Single side-chain swaps in a nanobody against a Chlorobiales BMC domain

The target was a BMC domain-containing protein from Chlorobiales, and the sequence used may be only one domain of it. The site lay across a helix and the neighboring strand, joined by a short loop.

Target sequence: MSALGIVETKGFVGALEAANAMLKAGNVELVSKEAIGGGYVAVVVKGEQPAVKHAVEAGAIAAQRAGELISAHMLENPHEHLYRLLSKV

Starting nanobody: EVQLQASGGGFVQPGGSLRLSCAASGATSNLPVAGWFRQAPGKEREFVSAIGLSSPNVHYYADSVKGRFTISRDNSKNTVYLQMNSLRAEDTATYYCAWTRFASGSGQTYYWGQGTQVTVSS

Here is the predicted structure of the unmutated complex.
Amino acid sequence: MSALGIVETKGFVGALEAANAMLKAGNVELVSKEAIGGGYVAVVVKGEQPAVKHAVEAGAIAAQRAGELISAHMLENPHEHLYRLLSKV
Amino acid sequence: EVQLQASGGGFVQPGGSLRLSCAASGATSNLPVAGWFRQAPGKEREFVSAIGLSSPNVHYYADSVKGRFTISRDNSKNTVYLQMNSLRAEDTATYYCAWTRFASGSGQTYYWGQGTQVTVSS
């Protein structure tokens, strides 16, 4: 049911801009912020597939505008156990 | 693989208009964001504008072009456009289109065009 959306940026400012844009663009919930190392940050949201798709589009563009977008990804039907691996925000 | 064909650049006087287009071909599924960057000689490449596929289309502009440039896309043609009005000398740059793929494994996030020159001078 819930999909996951992921936007990975280089730098905290890009991640903040992406998260803000994602939350404003769709009815999605911020699930985690993952500091990956080397200054890379991944922002993860969840929600219904249409909302997550729209949110990831907005987050990716915000990252492009604010800094450096590294990747954008959507998992339409993540396995329920995947949520146990994510850090809480 | 995705191939991008950008066109529409040229020479124009200040205050003039140009319309850039960038068509994507090849494996074009799942390219939800398209946009434009520009780079003047001796400067870093900068964001100009980008637009998303989902309705309503999310779009952003750099502050320096807001109100003068309009981004649009035609999904049936896999083409993004940049209408540039009220052009100024500082808009002189090589304009690069970029299409963003949501990752599906180890794939690339960005696909870049070759660039098209825009020169604004009297």

Residues are numbered sequentially along each chain, without an antibody numbering scheme. The target helix presented Lys53, His54, Glu57, Ile61, Gln64 and Arg65, mainly to the nanobody's CDR1 and CDR2 loops and its framework. Target Leu69 and the strand from Ile70 to Met74 lay alongside CDR3. All structures and all changes in binding came from computation, not from experiment. Each mutant carried one swap in the nanobody and was compared with the current lead, initially the starting design.

The first mutant was Pro56Gly in CDR2, where the proline's backbone hydrogen-bonded to target His54. Binding was predicted to weaken, and the swap was dropped. Glycine kept only marginal contact with His54. Proline restricts the backbone while glycine frees it, so the loop probably lost some of the shape that positioned this bond.

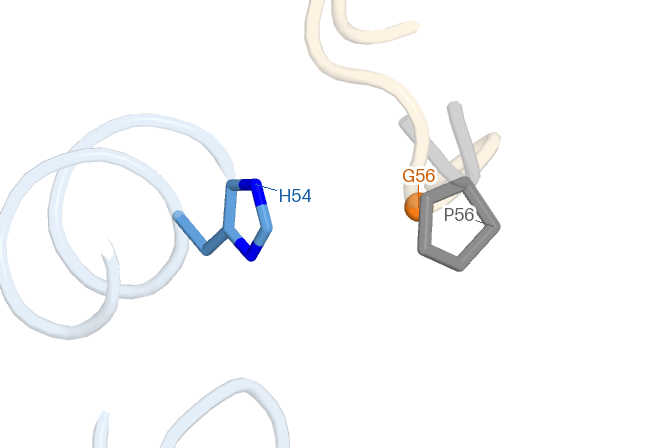
Pro56Gly beside target His54, with the old side chain in gray, the new one in orange and target residues in blue. The close-ups each come from a single predicted structure, whose polar contacts are dashed; the text counts only contacts that most of the models share.

Ala103Ile changed a CDR3 residue that formed a backbone-to-backbone hydrogen bond with target Ala72 and rested against His73. The swap was predicted to weaken binding greatly, and the mutant could not be placed reliably on the target. Backbone pairing requires a close approach, which a bulky, branched side chain may have prevented.

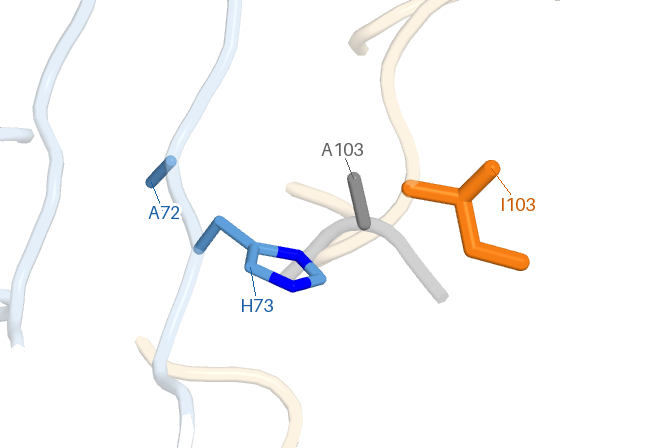
Ala103Ile overlaid on the lead's pose, with target Ala72 and His73.

In CDR2, Gly52Lys put a long, positively charged side chain where glycine had only grazed target Glu57 and Ile61. Predicted binding fell sharply, and no dependable binding arrangement emerged. Lysine could in principle pair with Glu57, but there was probably no room for it between the loop and the helix.

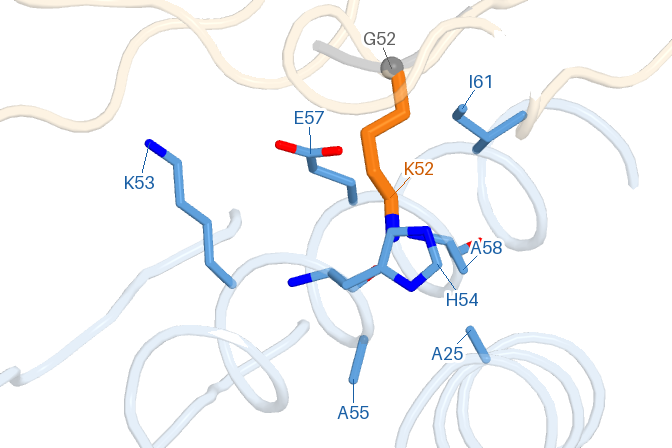
Gly52Lys overlaid on the lead's pose, with target residues including Lys53, His54, Glu57 and Ile61.

Gly52Tyr placed an aromatic ring at the same position, close to target Glu57 and Ile61. This too was predicted to weaken binding severely, leaving the complex poorly defined. A similar result from an uncharged residue pointed to size rather than charge.

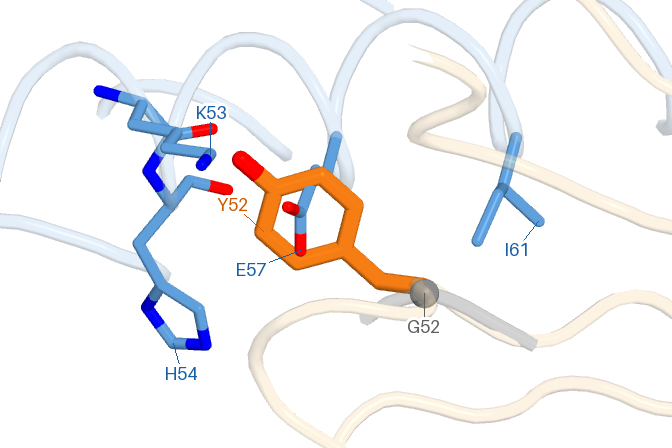
Gly52Tyr overlaid on the lead's pose, with target Lys53, His54, Glu57 and Ile61.

Pro32Asn replaced a CDR1 proline that lay against target Glu57. The mutant was predicted to bind more weakly. Asparagine still contacted Glu57, but in CDR3, Thr100 lost its hydrogen bond to target Gln64 and Thr109 lost its packing with Leu69 and Ile70. These distant losses suggested that the proline helped set how the loops sat on the target.

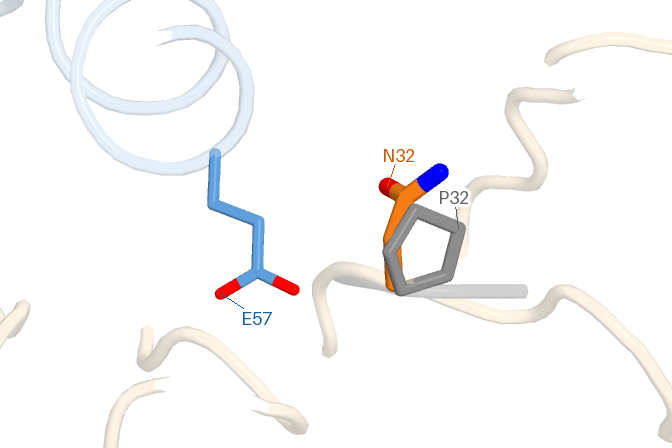
Pro32Asn next to target Glu57.

Pro56Val exchanged the proline whose backbone bonded to target His54 for a branched hydrophobic residue. A large loss of binding was predicted, with no trustworthy placement of the nanobody. Valine is close to proline in size but lacks its ring, and it may have fitted the CDR2 turn poorly.

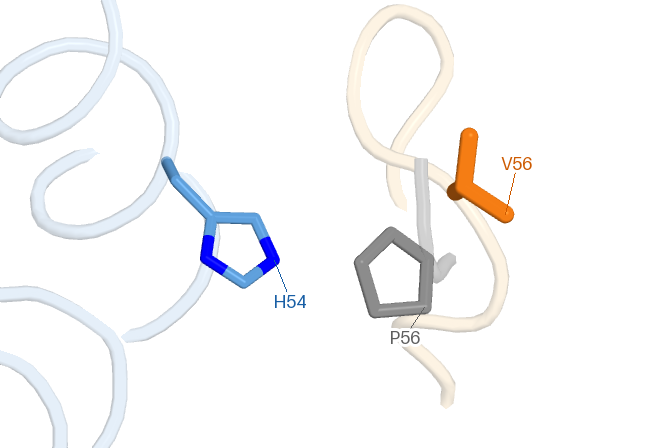
Pro56Val overlaid on the lead's pose, with target His54.

Pro32Ser put a small polar residue in place of the proline resting on target Glu57. It was predicted to weaken binding. Serine only brushed Glu57, and although nanobody Phe102 gained contact with target Lys53, Thr100 lost its bond to Gln64 and Ala103 lost its hold on Ala72 and His73. Both swaps at position 32 thus disturbed CDR3, consistent with a structural role for proline.

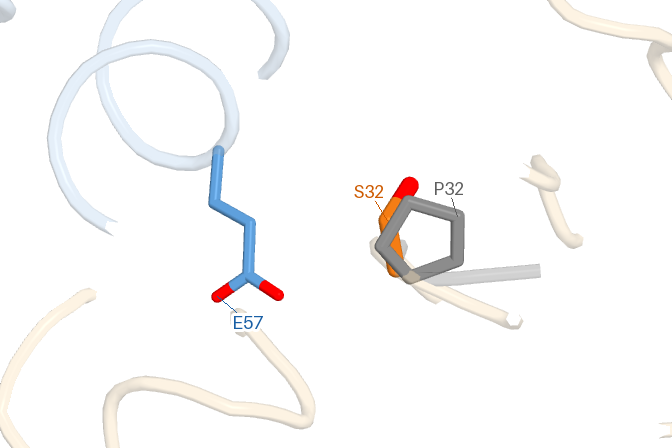
Pro32Ser next to target Glu57.

Gly52Glu introduced a negative charge at the glycine that skirted target Glu57 and Ile61. The prediction was for much weaker binding, and the docking arrangement was uncertain. Repulsion from Glu57 may have contributed, but crowding would account for lysine and tyrosine as well.

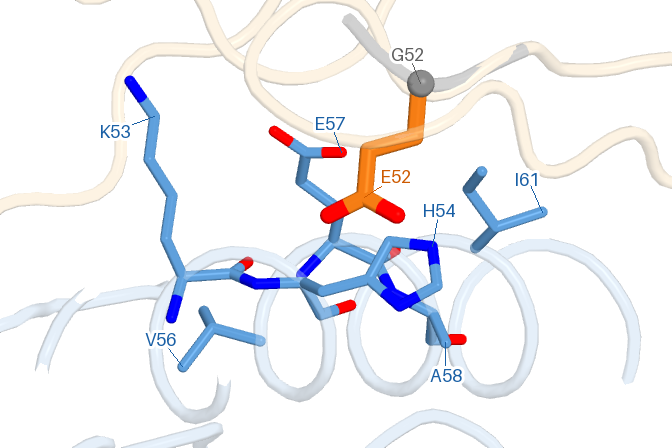
Gly52Glu overlaid on the lead's pose, with target residues including Lys53, His54, Glu57 and Ile61.

Ser54Asp altered a CDR2 serine that touched target His54 and hydrogen-bonded to Glu57 through both its backbone and its side chain. Binding was predicted to weaken markedly, and no reliable complex was obtained. Aspartate would replace a hydroxyl donor with a carboxylate facing another carboxylate, probably turning attraction into repulsion.

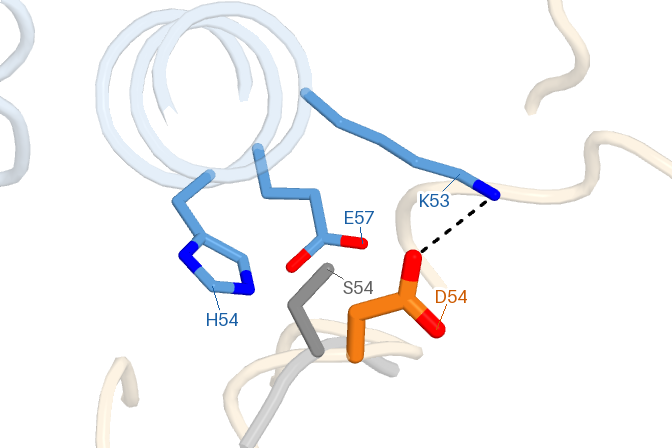
Ser54Asp with target Lys53, His54 and Glu57.

Ile51Leu was a conservative swap at a CDR2 residue that had only slight contact with target Ile61. Weaker binding was predicted. Leucine touched Ile61 just as lightly, while nanobody Thr109 lost its packing with target Ile70. The local contacts did not explain the result, although altered packing within the nanobody was possible.

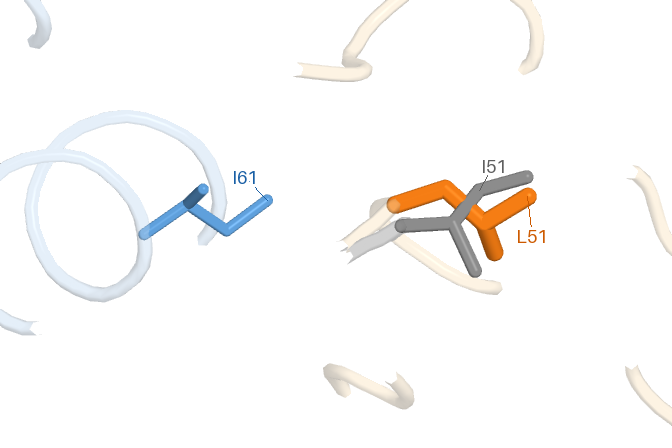
Ile51Leu near target Ile61.

Phe102Tyr added a hydroxyl to a CDR3 ring that sat against target Val56 and Ala72. The swap was predicted to strengthen binding, and this mutant became the current lead. The ring now lay against target His73, which nanobody Ala103 no longer packed against, and nanobody Ser55 gained a hydrogen bond to Glu57. No bond from the new hydroxyl was evident, so the gain may have come from the more polar ring settling in a different place.

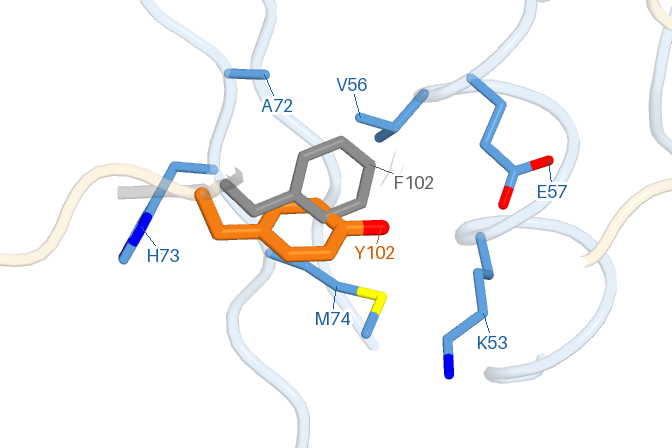
Phe102Tyr with target Lys53, Val56, Glu57, Ala72, His73 and Met74.

On that background, Tyr110Leu removed a CDR3 ring that leaned on target Gln64. Predicted binding was essentially unchanged, and the current lead was retained. Leucine made little contact with Gln64. Nanobody Asn30 lost its bond to target Lys53, and Ser55 lost its contact with His54 and backbone bond to Glu57. In exchange, nanobody Ser54 and Pro56 engaged target His54, and Thr109 reached Ser71. The gains and losses may have offset each other.

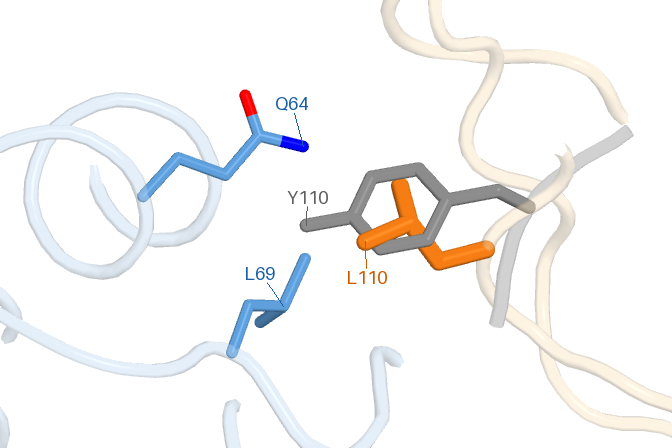
Tyr110Leu with target Gln64 and Leu69.

Pro56Ile changed a proline that, in the current lead, only grazed target His54. It was predicted to weaken binding greatly. Isoleucine made no consistent contact with the target, and nanobody Asn30 lost its bond to Lys53. So large an effect at so light a contact suggested that proline mattered chiefly for loop shape.

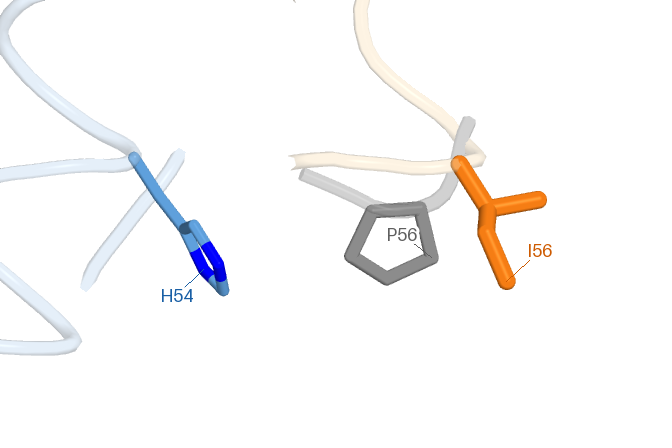
Pro56Ile near target His54.

Pro56Leu offered a side chain that branches farther from the backbone at the same light contact with target His54. Predicted binding again dropped steeply, and the mutant's position on the target was unresolved. Glycine, valine, isoleucine and leucine had all fared worse than proline, suggesting that the ring's constraint was useful and that added bulk compounded its loss.

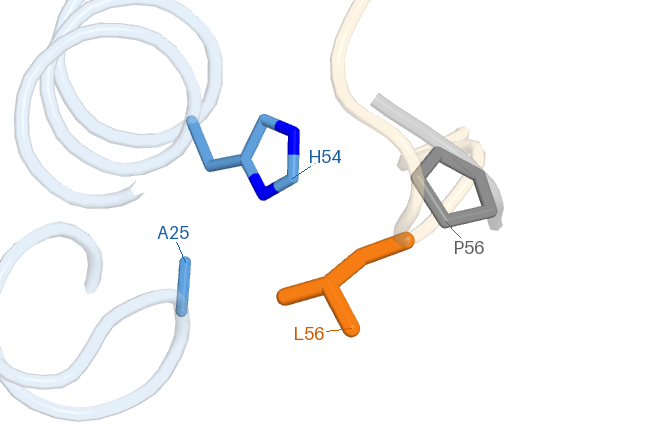
Pro56Leu overlaid on the lead's pose, with target Ala25 and His54.

Gly52Asn tested a smaller, neutral polar side chain at the glycine bordering target Glu57 and Ile61. Far weaker binding was predicted, without a credible bound arrangement. Positive, negative, aromatic and neutral polar residues had now given the same result. The position probably lacked space for them, or needed a backbone conformation that glycine adopts most easily.

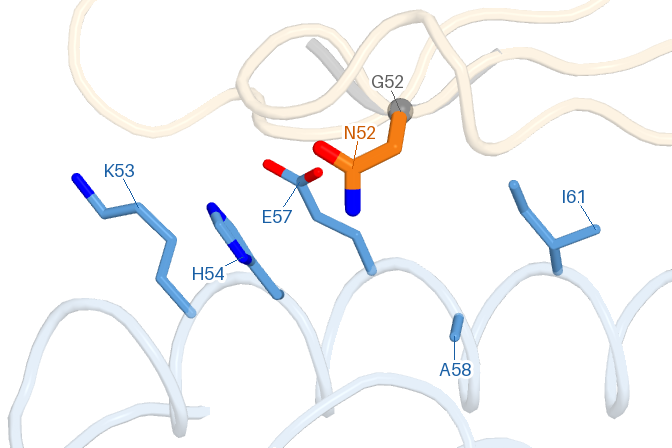
Gly52Asn overlaid on the lead's pose, with target Lys53, His54, Glu57, Ala58 and Ile61.

Thr109Tyr enlarged a CDR3 threonine that contacted target Leu69 and hydrogen-bonded to the backbone of Ile70. The swap was predicted to weaken binding substantially, and the complex could not be modelled with confidence. Tyrosine carries its hydroxyl much farther from the backbone, so it probably could not reproduce the short bond to the strand.

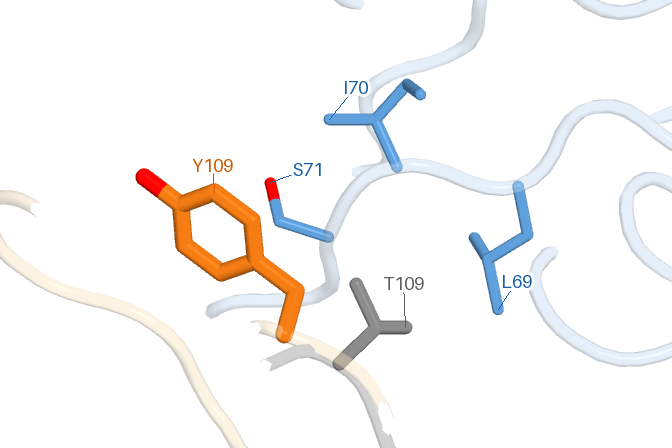
Thr109Tyr with target Leu69, Ile70 and Ser71.

Ala50Leu extended a small CDR2 side chain that rested on target Ile61. A large decline in binding was predicted. Leucine touched both Ile61 and Gln64, but nanobody Asn30, Phe47 and Thr100 lost their respective contacts with target Lys53, Arg65 and Gln64. The extra bulk probably acted as a wedge, gaining local contact while displacing the surrounding interface.

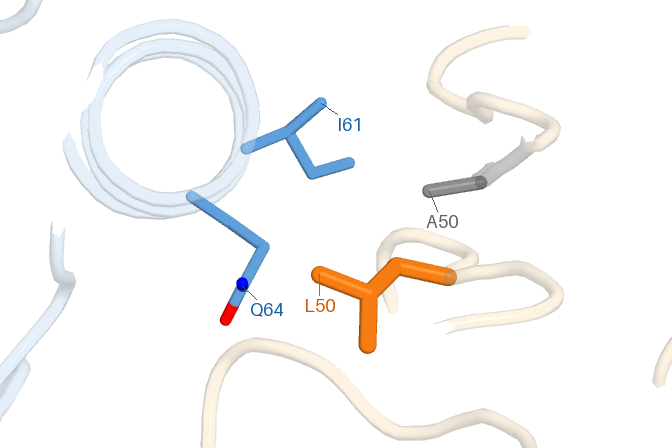
Ala50Leu with target Ile61 and Gln64.

Ser55Ala removed the hydroxyl from a CDR2 serine that touched target His54 and bonded to Glu57 through both backbone and side chain. This was predicted to strengthen binding, and the mutant, which retained Tyr102, became the current lead. Alanine kept the His54 contact and the backbone bond, giving up only the side-chain bond. The contacts alone did not explain the gain. With nanobody Leu53 and Ser54 also bonding to Glu57, the hydroxyl may not have repaid the cost of shedding its water.

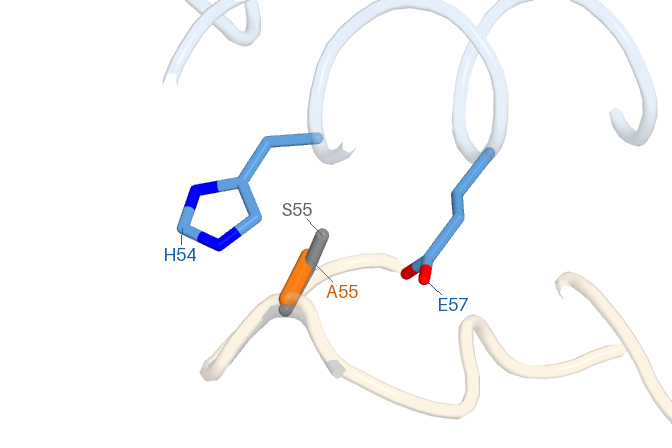
Ser55Ala with target His54 and Glu57.

Thr109Glu replaced the threonine that nestled against target Leu69 and Ile70 and bonded to the Ile70 backbone. Binding was predicted to weaken, and the swap was not kept. Glutamate retained only faint contact with Ile70, and nanobody Phe37 lost contact with target Gln64. Like tyrosine, it was probably too long for this spot, and its charge was poorly suited to the hydrophobic neighbors.

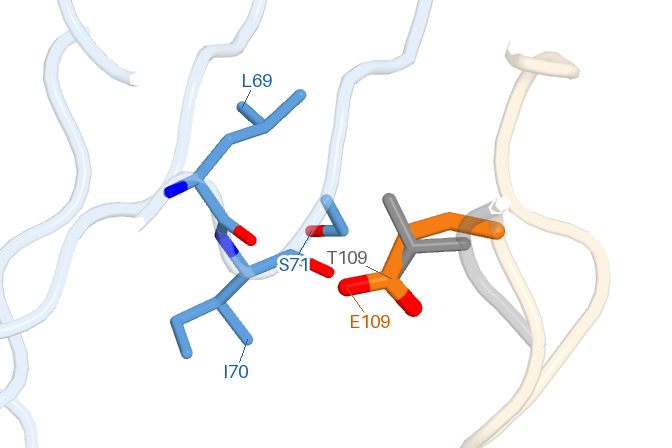
Thr109Glu with target Leu69, Ile70 and Ser71.

The best design overall carried Phe102Tyr and Ser55Ala. It was predicted to bind far more strongly than the starting nanobody, although confidence in its modelled interface was only moderate.

Final nanobody: EVQLQASGGGFVQPGGSLRLSCAASGATSNLPVAGWFRQAPGKEREFVSAIGLSAPNVHYYADSVKGRFTISRDNSKNTVYLQMNSLRAEDTATYYCAWTRYASGSGQTYYWGQGTQVTVSS

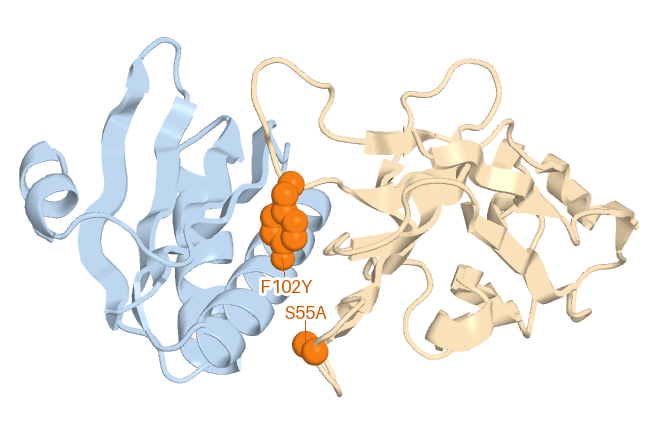
The whole final complex, with the target in pale blue, the nanobody in pale orange and the side chains that differ from the start as orange spheres.

Along the target helix, the predictions favored a close-fitting CDR2 that surrounded Glu57 with hydrogen-bond donors. These came from the backbone of nanobody positions 53 to 55 and the hydroxyl of Ser54, while alanine was preferred to serine at 55. Glycine at 52 and alanine at 50 appeared to allow that close approach, and prolines at 32 and 56 and isoleucine at 51 outperformed every replacement tried. In the final model, nanobody Val33, Phe47, Ala50 and Tyr60 covered target Ile61, Phe37 and Thr100 met Gln64, and Asn30 bonded to Lys53. Of these residues, only Ala50 was varied.

Along the target strand, the predictions favored tyrosine over phenylalanine at nanobody position 102, beside His73. They also favored a small residue at 103 for backbone pairing with Ala72 and a short hydroxyl side chain at 109 for the Ile70 backbone, whereas position 110 accepted leucine as well as tyrosine. The changes to avoid were added bulk at positions 50, 52, 103 and 109, negative charge next to target Glu57, and loss of either loop proline.